The target is a DUF5615 domain-containing protein: MKILLDQNISFRVVALLSGLYETIDHVKSLGLTDASDQTIWDYALVNSYTVITFDSDFIDLATLKGTPPKIIWLRFGNSSNLKIANKLLLNADLIRNFITNEDSGIGFLVID

The starting binder, a nanobody numbered sequentially along its chain: QGQLVESGGGLVQPGGSLRLSCADAGSFENTILAGWYRQAPGKERELVARIIGGSDIKYADFVKGRFTISRDNAKSTLYLQMNSLKPEDTAMYYCAKIIWVGGYAVRNYWGQGTRVTVSA

Structure prediction before any mutation:
Amino acid sequence: MKILLDQNISFRVVALLSGLYETIDHVKSLGLTDASDQTIWDYALVNSYTVITFDSDFIDLATLKGTPPKIIWLRFGNSSNLKIANKLLLNADLIRNFITNEDSGIGFLVID
Amino acid sequence: QGQLVESGGGLVQPGGSLRLSCADAGSFENTILAGWYRQAPGKERELVARIIGGSDIKYADFVKGRFTISRDNAKSTLYLQMNSLKPEDTAMYYCAKIIWVGGYAVRNYWGQGTRVTVSA
């Protein structure tokens, strides 16, 4: 399972999630900080990433283009790096089940 | 199964108006997103307008205040009021919804489309 954190999540969250996923990357470490949402989408598709973001623009892309890539949309508002990491840790089984689900009709997960 | 049926398309002169309706033939409890999309011949499908939750509305840049999206939850109907129509608005117009299906999972549903033609 490969995770890509979008720009609106601090790259410092990567370290807080260390060991939870096979791969966890941030757009900054991949040189995608200034990339369009479409470019990030295409990168995630080709490289089999699931994207985690606060940005509803990825939901708009998911609506238009379908899955993959799978999208995890965070809706719980302004948050510290620790709170973000804790939310992801508390929902780790839900996220794992979502990522591994083969149902083609399920394109994104919402975490409030 | 959620089935979306668009209506209200047709032929209209530049500067004219149309109101599109998207009726939901099934039960659409737990709707996250409802929106209008369009596809002109030879182009990719693109967002026109959508609502997330009850009040988070987004319009495409080309709308420029000409279109208004609204939702009547009691009638399970999504609307698009289109004013000041231009020839470049000619396209097939689709509605879509994203709903919860349990365990925080979601599904999208698309309508069949209604055609809008804007020509002199």
């Amino acid at each position: 399972m490969k995770i890509l954190l979008d720009q609106n999540i601090s790259f410092r969250v990567v370290a807080l999630l260390s060991g939870l996923y096979e791969t966890i990357d941030h757009v900054k470490s991949l040189g995608l900080t200034d990339a369009s949402d479409q470019t990030i989408w295409d990168y995630a598709l080709v490289n089999s990433y699931t994207v985690i973001t606060f940005d509803s623009d990825f939901i708009d892309l998911a609506t238009l283009k379908g899955t993959p890539p799978k999208i995890i949309w965070l809706r719980f508002g302004n948050s510290s790096n620790l709170k973000i990491a804790n939310k992801l840790l508390l929902n780790a089984d839900l996220i794992r089940n979502f990522i591994t689900n083969e149902d083609s009709g399920i394109g994104f997960l919402v975490i409030d | 199964q959620g089935q979306l049926v668009e209506s209200g398309g047709g032929l209209v002169q530049p500067g004219g108006s149309l109101r599109l309706s998207c009726a939901d033939a099934g039960s659409f409890e737990n709707t996250i997103l409802a929106g209008w999309y369009r596809q002109a011949p030879g182009k990719e499908r693109e967002l026109v307008a959508r609502i997330i939750g009850g009040s988070d509305i987004k319009y495409a840049d080309f709308v420029k205040g000409r279109f208004t999206i609204s939702r009547d939850n009691a009638k399970s109907t999504l609307y698009l009021q289109m004013n000041s129509l231009k020839p470049e608005d000619t396209a097939m117009y689709y509605c879509a919804k994203i709903i919860w299906v349990g365990g925080y999972a979601v599904r999208n549903y698309w309508g069949q489309g209604t055609r809008v033609t804007v020509s002199a």

All structures and binding effects described here were computed, and none was measured.

In this binder, the CDR1 substitution I32L was predicted to boost binding. Isoleucine had rested against target F108 alone, whereas leucine reached both F108 and W73. The two side chains are the same size but branch at different points, so the gain probably came from a better fit to the aromatic pair. This candidate became the best design so far.

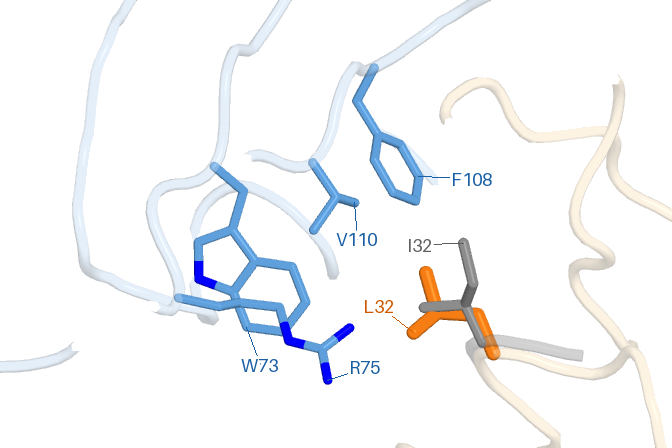
I32L beside target W73 and F108, with the old side chain in gray, the new one in orange and target residues in blue. These views use one predicted model apiece and draw its polar contacts as dashes; the discussion ignores those that don't recur across predictions.

V106D/R107N left the modelled hold on the target about as it was. In the binder's CDR3, position 106 lost its packing against target F108, and position 107 its salt bridge to target D103. Meanwhile, binder Y104 settled against target F98 and I106, and binder A105 formed a backbone hydrogen bond with target F108. The losses and gains may have cancelled, and the pair was not kept.

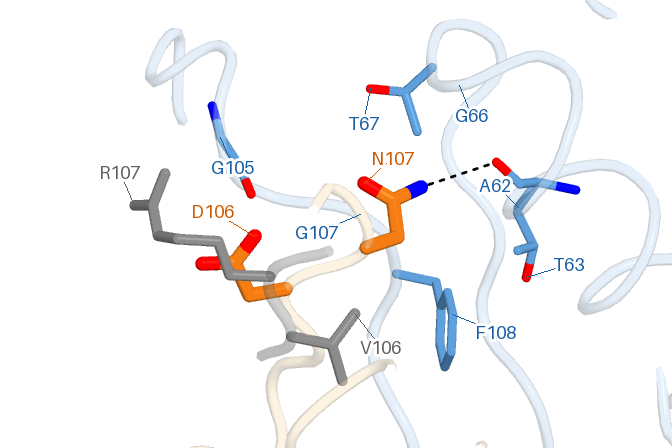
V106D/R107N with target G105, G107 and F108.

With R50L present, the binder's hold was expected to loosen greatly. This CDR2 arginine had made a hydrogen bond to target S56 and a salt bridge to target D60, neither of which a leucine side chain can supply. That loss was the likely cause, although the candidate could not be placed on the target reliably enough to inspect its contacts. R50 stayed.

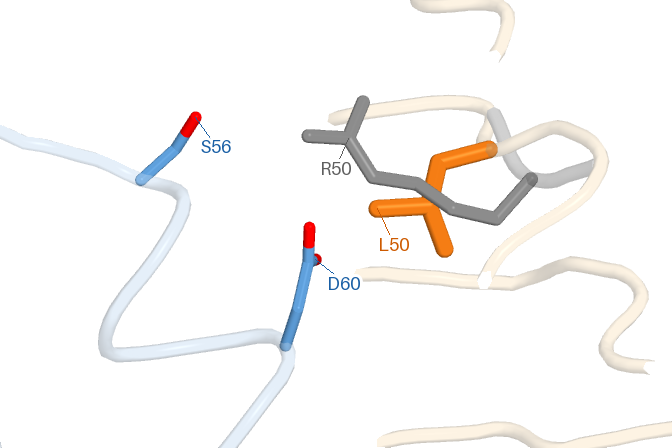
R50L with target S56 and D60.

In silico, W100Q/R107H raised the predicted affinity. Binder Q100 still lay against target V110, as tryptophan had, while H107 gave up the salt bridge to target D103 and found no steady partner. Between them, binder G103 gained a backbone hydrogen bond with target V110, and binder Y104 both packed against target F98 and hydrogen-bonded to its backbone. Binder V106 lost its packing on target F108. CDR3 seemed to have found a better seat overall, though neither substitution could be credited alone. Both were carried forward.

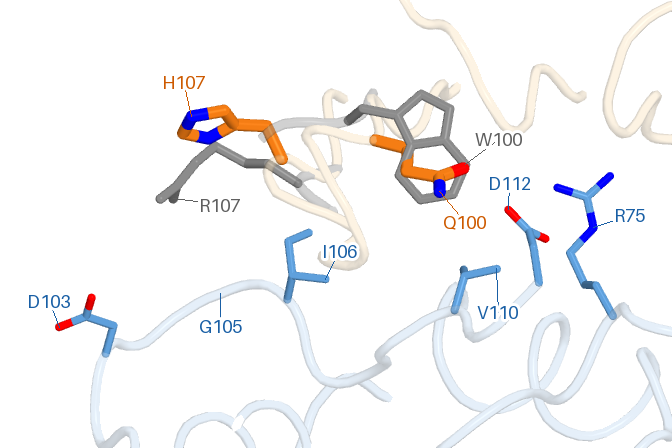
W100Q/R107H with target D103, G105 and V110.

For V106S/H107R, the computed verdict was a gain. Binder position 106 only grazed the target as either valine or serine. The restored R107 lay against target G105 and made a backbone hydrogen bond with it, rather than resuming its earlier salt bridge. This plausibly secured one more point along CDR3, although serine may also have helped by suiting a lightly buried position. Both joined the best design so far.

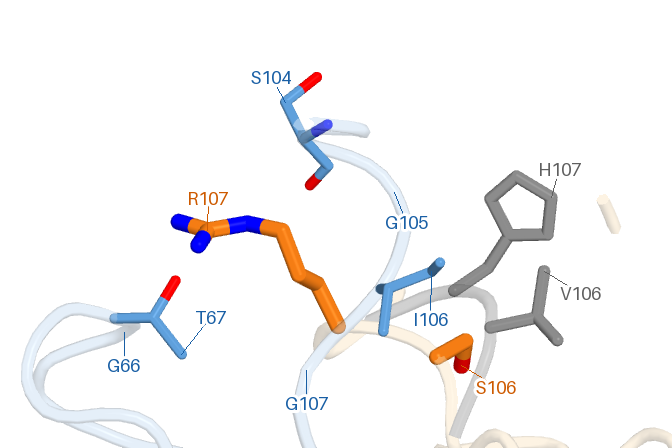
V106S/H107R with target G105, I106 and G107.

The predicted effect of R50I/A105Y on binding was strongly unfavorable. Isoleucine removed the binder's polar partner for target S56 and D60. Tyrosine put a large ring where binder A105 had fitted against target F108 and paired with the backbone of target G107 and F108. Either change could have done harm, and with no dependable model of the complex their shares remained unknown. Neither was kept.

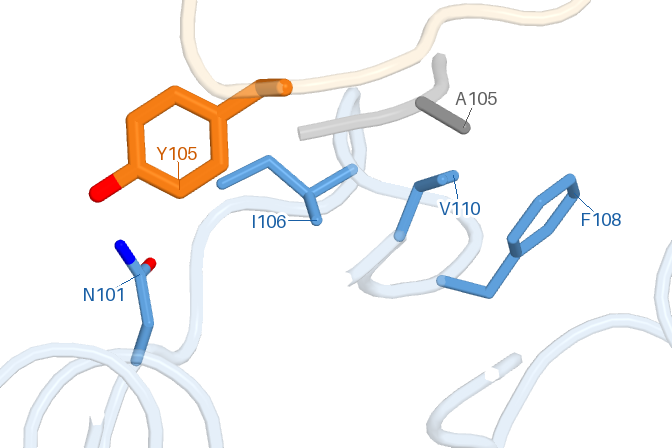
A105Y laid onto the earlier design's pose, with target I106, F108 and V110.

In this binder, K58H was predicted to reduce binding. The CDR2 lysine had formed salt bridges with target D57 and D60, whereas histidine only brushed D60. Histidine is shorter and mostly uncharged at neutral pH, so it probably lacked both the reach and the charge for this acidic patch. K58 was retained.

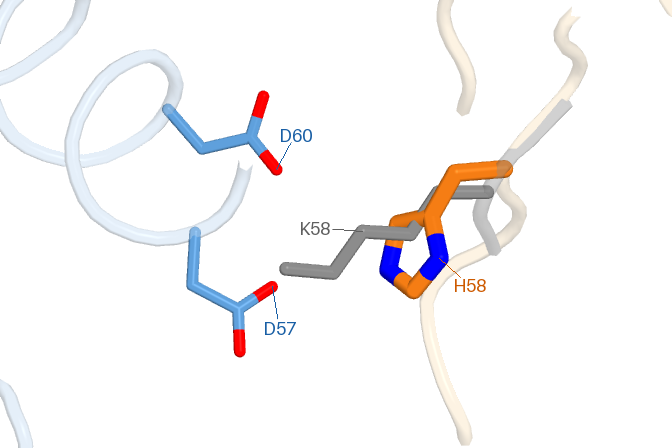
K58H with target D57 and D60.

A105R left the modelled hold much looser than that of the best design so far. Arginine leaned on target I106, but alanine's backbone bonds to target G107 and F108 were gone. The pairing slipped by a residue: binder S106 now bonded to target F108, and binder Y104 replaced G103 as the partner of target V110. The long side chain apparently could not fit where alanine had, and the new bonds did not compensate. The candidate was dropped.

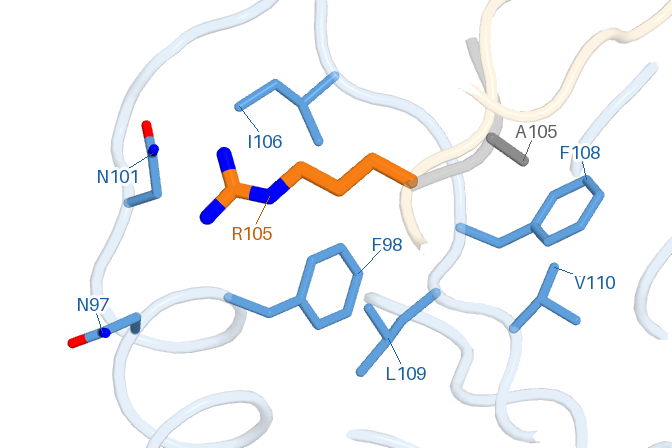
A105R with target I106, F108 and V110.

With G103R/A105D present, the hold was expected to loosen. Binder R103 reached target L94, but both substituted positions lost their backbone bonds to the target strand running from G107 to V110. Binder D105 also sat near target D103, bringing like charges together. Lost pairing and repulsion were both plausible causes, and the pair was set aside.

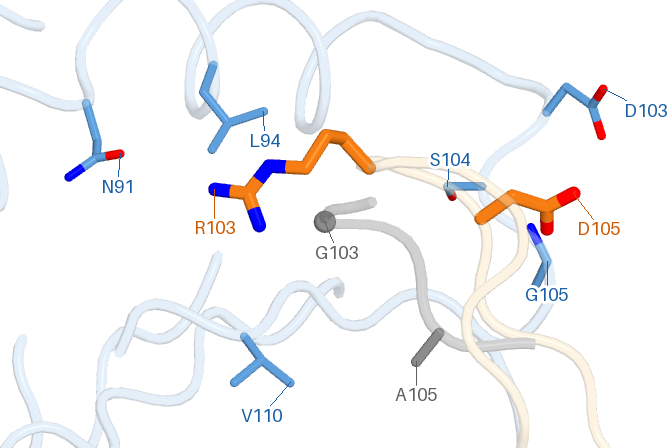
G103R/A105D with target L94, D103 and V110, the old binder laid onto the new pose.

In silico, Y104V lowered the expected affinity. The binder's tyrosine had spanned target L94, F98, I106 and L109 and hydrogen-bonded to the backbone of F98, while valine scarcely reached L109. Its binder neighbours G103 and A105 lost their backbone bonds too. This suggested that the large ring both covered a hydrophobic patch and held the loop in position for pairing. Y104 stayed.

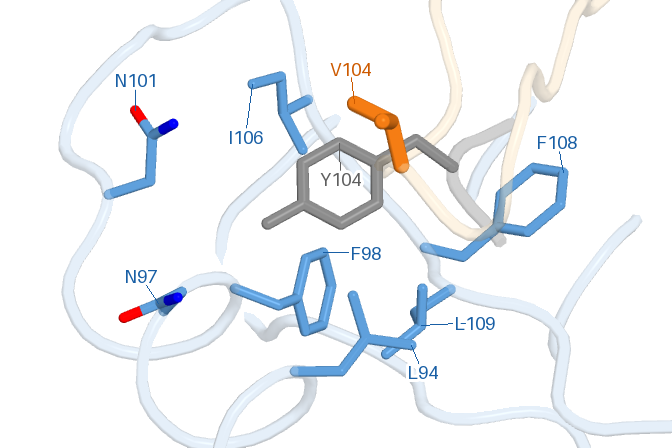
Y104V with target L94, F98, I106 and L109.

The computed verdict on I98V/S106D was a loss. Binder V98, one carbon smaller than isoleucine, kept target F108 but no longer reached target T63. Binder D106 made only glancing contact, like the serine before it, yet on either side binder A105 and R107 lost their backbone bonds to target G107 and G105, respectively. Thinner packing, a disturbed loop or both could have been responsible. Neither substitution was kept.

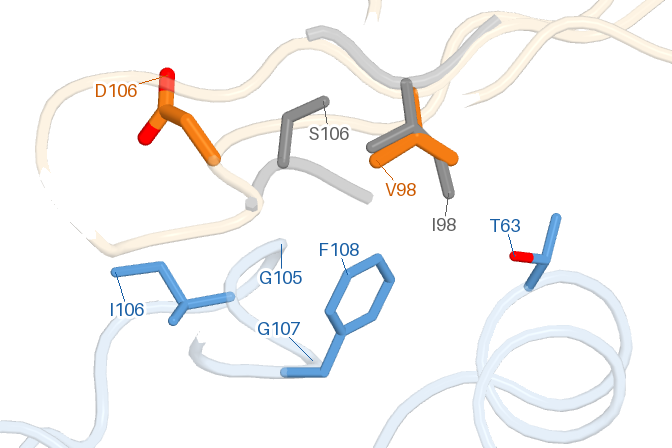
I98V/S106D with target T63, G105 and F108.

L32D/K58Y had a strongly unfavorable effect on predicted binding, and no trustworthy bound arrangement emerged. Aspartate put a charge where binder L32 had met target W73 and F108, while tyrosine removed the charge that had paired with target D57 and D60. Each change looked chemically mismatched to its patch, but their effects could not be separated. The candidate was discarded.

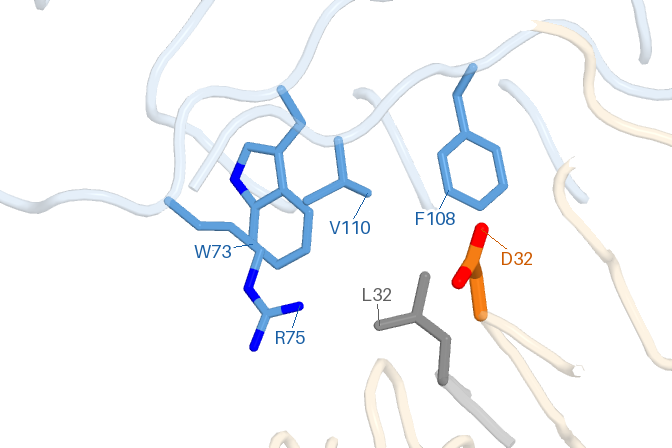
L32D with target W73, R75 and F108.

In this binder, Q100F/R107V was computed to weaken binding. Binder F100 still touched target V110, and V107 still touched target G105, but the backbone bond to G105 disappeared. Binder G103 also lost its bond to target V110, and binder Y104 let go of target F98. New contacts, including a backbone bond from binder S106 to target G107, apparently did not make up for these losses. The best design so far was unchanged.

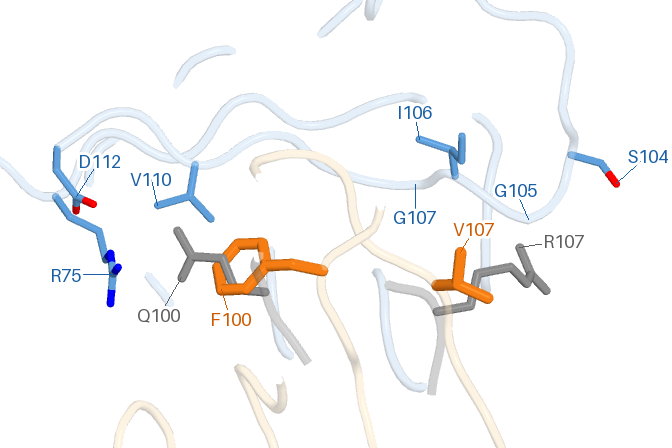
Q100F/R107V with target G105, G107 and V110.

G103V/R107Y left the predicted hold looser. Binder V103 kept the backbone bond to target V110 and added packing against target L94 and L109. Binder Y107 turned from target G105 to G66 and T67. Elsewhere, binder L32 lost target F108, and binder Y104 lost target L94 and its hydrogen bond to target F98. The added contacts seemed to come at the expense of more useful ones, and the pair was not adopted.

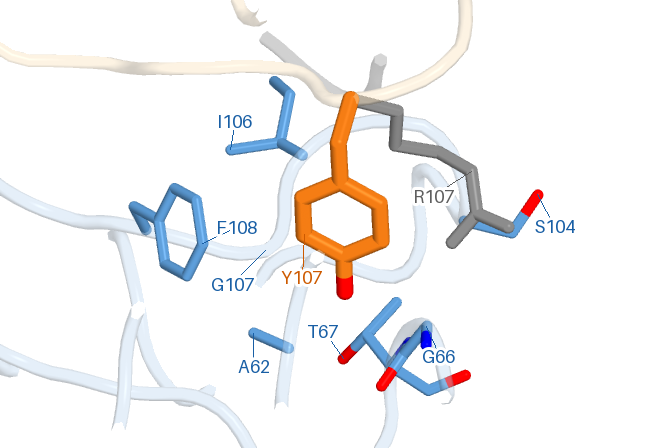
R107Y with target A62, G66 and T67.

With F28T/R107V present, the hold was expected to slacken. Binder position 28, in CDR1, had no stable contact with the target before or after. Binder V107 lost arginine's packing and backbone bond at target G105 and merely skimmed target A62 and T63. That was the most visible explanation, though an effect of T28 on the binder's own shape could not be excluded. Neither was carried forward.

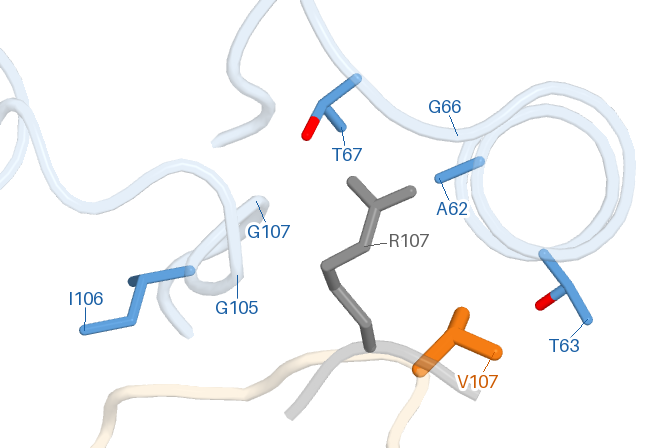
R107V with target A62, T63 and G105.

The modelled effect of R50E on binding was severely unfavorable. In place of arginine's links to target S56 and D60, glutamate set a negative charge beside D60, presumably turning attraction into repulsion. The disturbance extended to the binder's CDR3, where Q100 lost target V110 and the backbone bonds to target G105 and G107 broke. R50 again stayed.

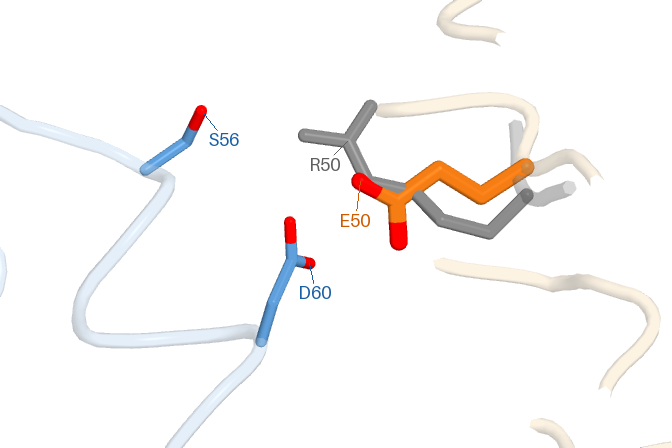
R50E with target S56 and D60.

In silico, G103Y made little difference to predicted affinity. Tyrosine preserved the backbone bond to target V110 and added packing against target L94, while binder Y104 lost its hydrogen bond to target F98. Position 103 thus appeared to tolerate bulk when its backbone pairing survived, without profiting from it. Glycine was retained.

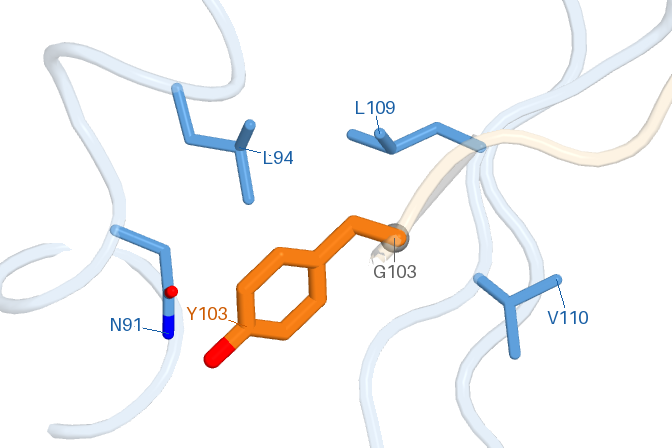
G103Y with target L94, L109 and V110.

For N108P, the computed verdict was a gain. This CDR3 asparagine had hydrogen-bonded to the backbone of target T63, and proline packed against that residue instead. In the binder's framework, R45 met target L64 and W110 met target T63, while binder Y104 lost its hydrogen bond to target F98. Those framework contacts had also appeared in candidates predicted to be weaker, so proline's own fit, or its stiffening of the loop, was the likelier reason. N108P joined the best design so far.

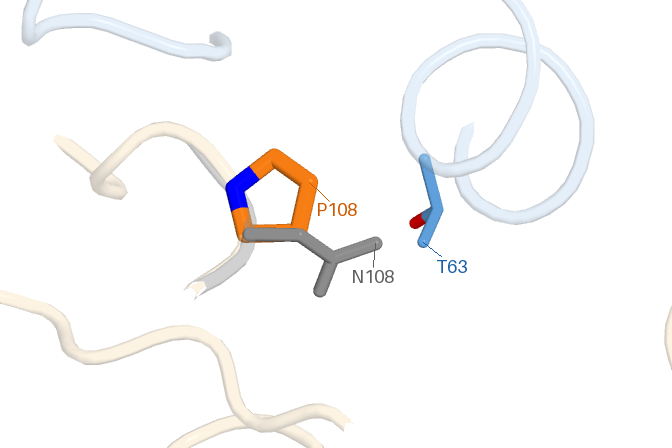
N108P with target T63.

In this binder, R50I alone was predicted to reduce binding. Isoleucine made only faint contact with target D60, without arginine's salt bridge or its hydrogen bond to target S56. Binder K58 picked up target S56, and binder L47 lay against target D60, but these adjustments apparently could not replace the arginine. The substitution was rejected.

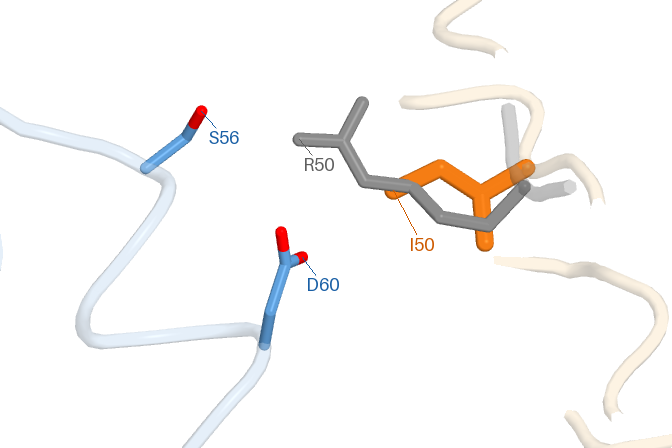
R50I with target S56 and D60.

The best design overall carried I32L/W100Q/V106S/N108P, with R107 changed and then restored. It was predicted to bind far better than the start, and its interface was modelled with confidence.

Its sequence: QGQLVESGGGLVQPGGSLRLSCADAGSFENTLLAGWYRQAPGKERELVARIIGGSDIKYADFVKGRFTISRDNAKSTLYLQMNSLKPEDTAMYYCAKIIQVGGYASRPYWGQGTRVTVSA

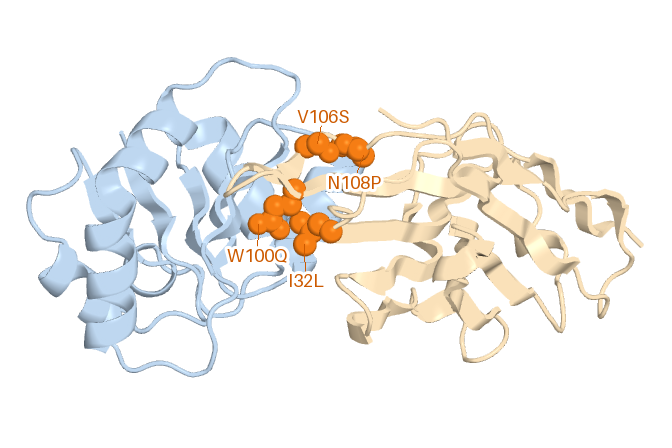
The whole final complex, with the target in pale blue, the binder in pale orange and the side chains that differ from the start as orange spheres.

The predictions favored, first, long and positively charged side chains at binder positions 50 and 58, facing target S56, D57 and D60. Every replacement tried there lowered predicted binding, whether hydrophobic, acidic or histidine. Second, they favored well-fitted nonpolar contacts: binder L32, I52 and I98 across target W73 and F108, and binder P108 on target T63, with framework Y37, R45 and W110 around target T63 and L64.

Third, they favored a CDR3 whose backbone paired with the target from G105 to V110. On the binder, this went with a large aromatic residue at 104, a small alanine at 105 and arginine at 107. Glutamine at 100 and serine at 106 suited this arrangement, though neither was tested alone, and position 103 accepted glycine or tyrosine. The changes to avoid were removing the positive charges at 50 and 58, shrinking Y104, placing bulk or charge at 105, and adding side-chain contacts at the cost of the loop's backbone pairing.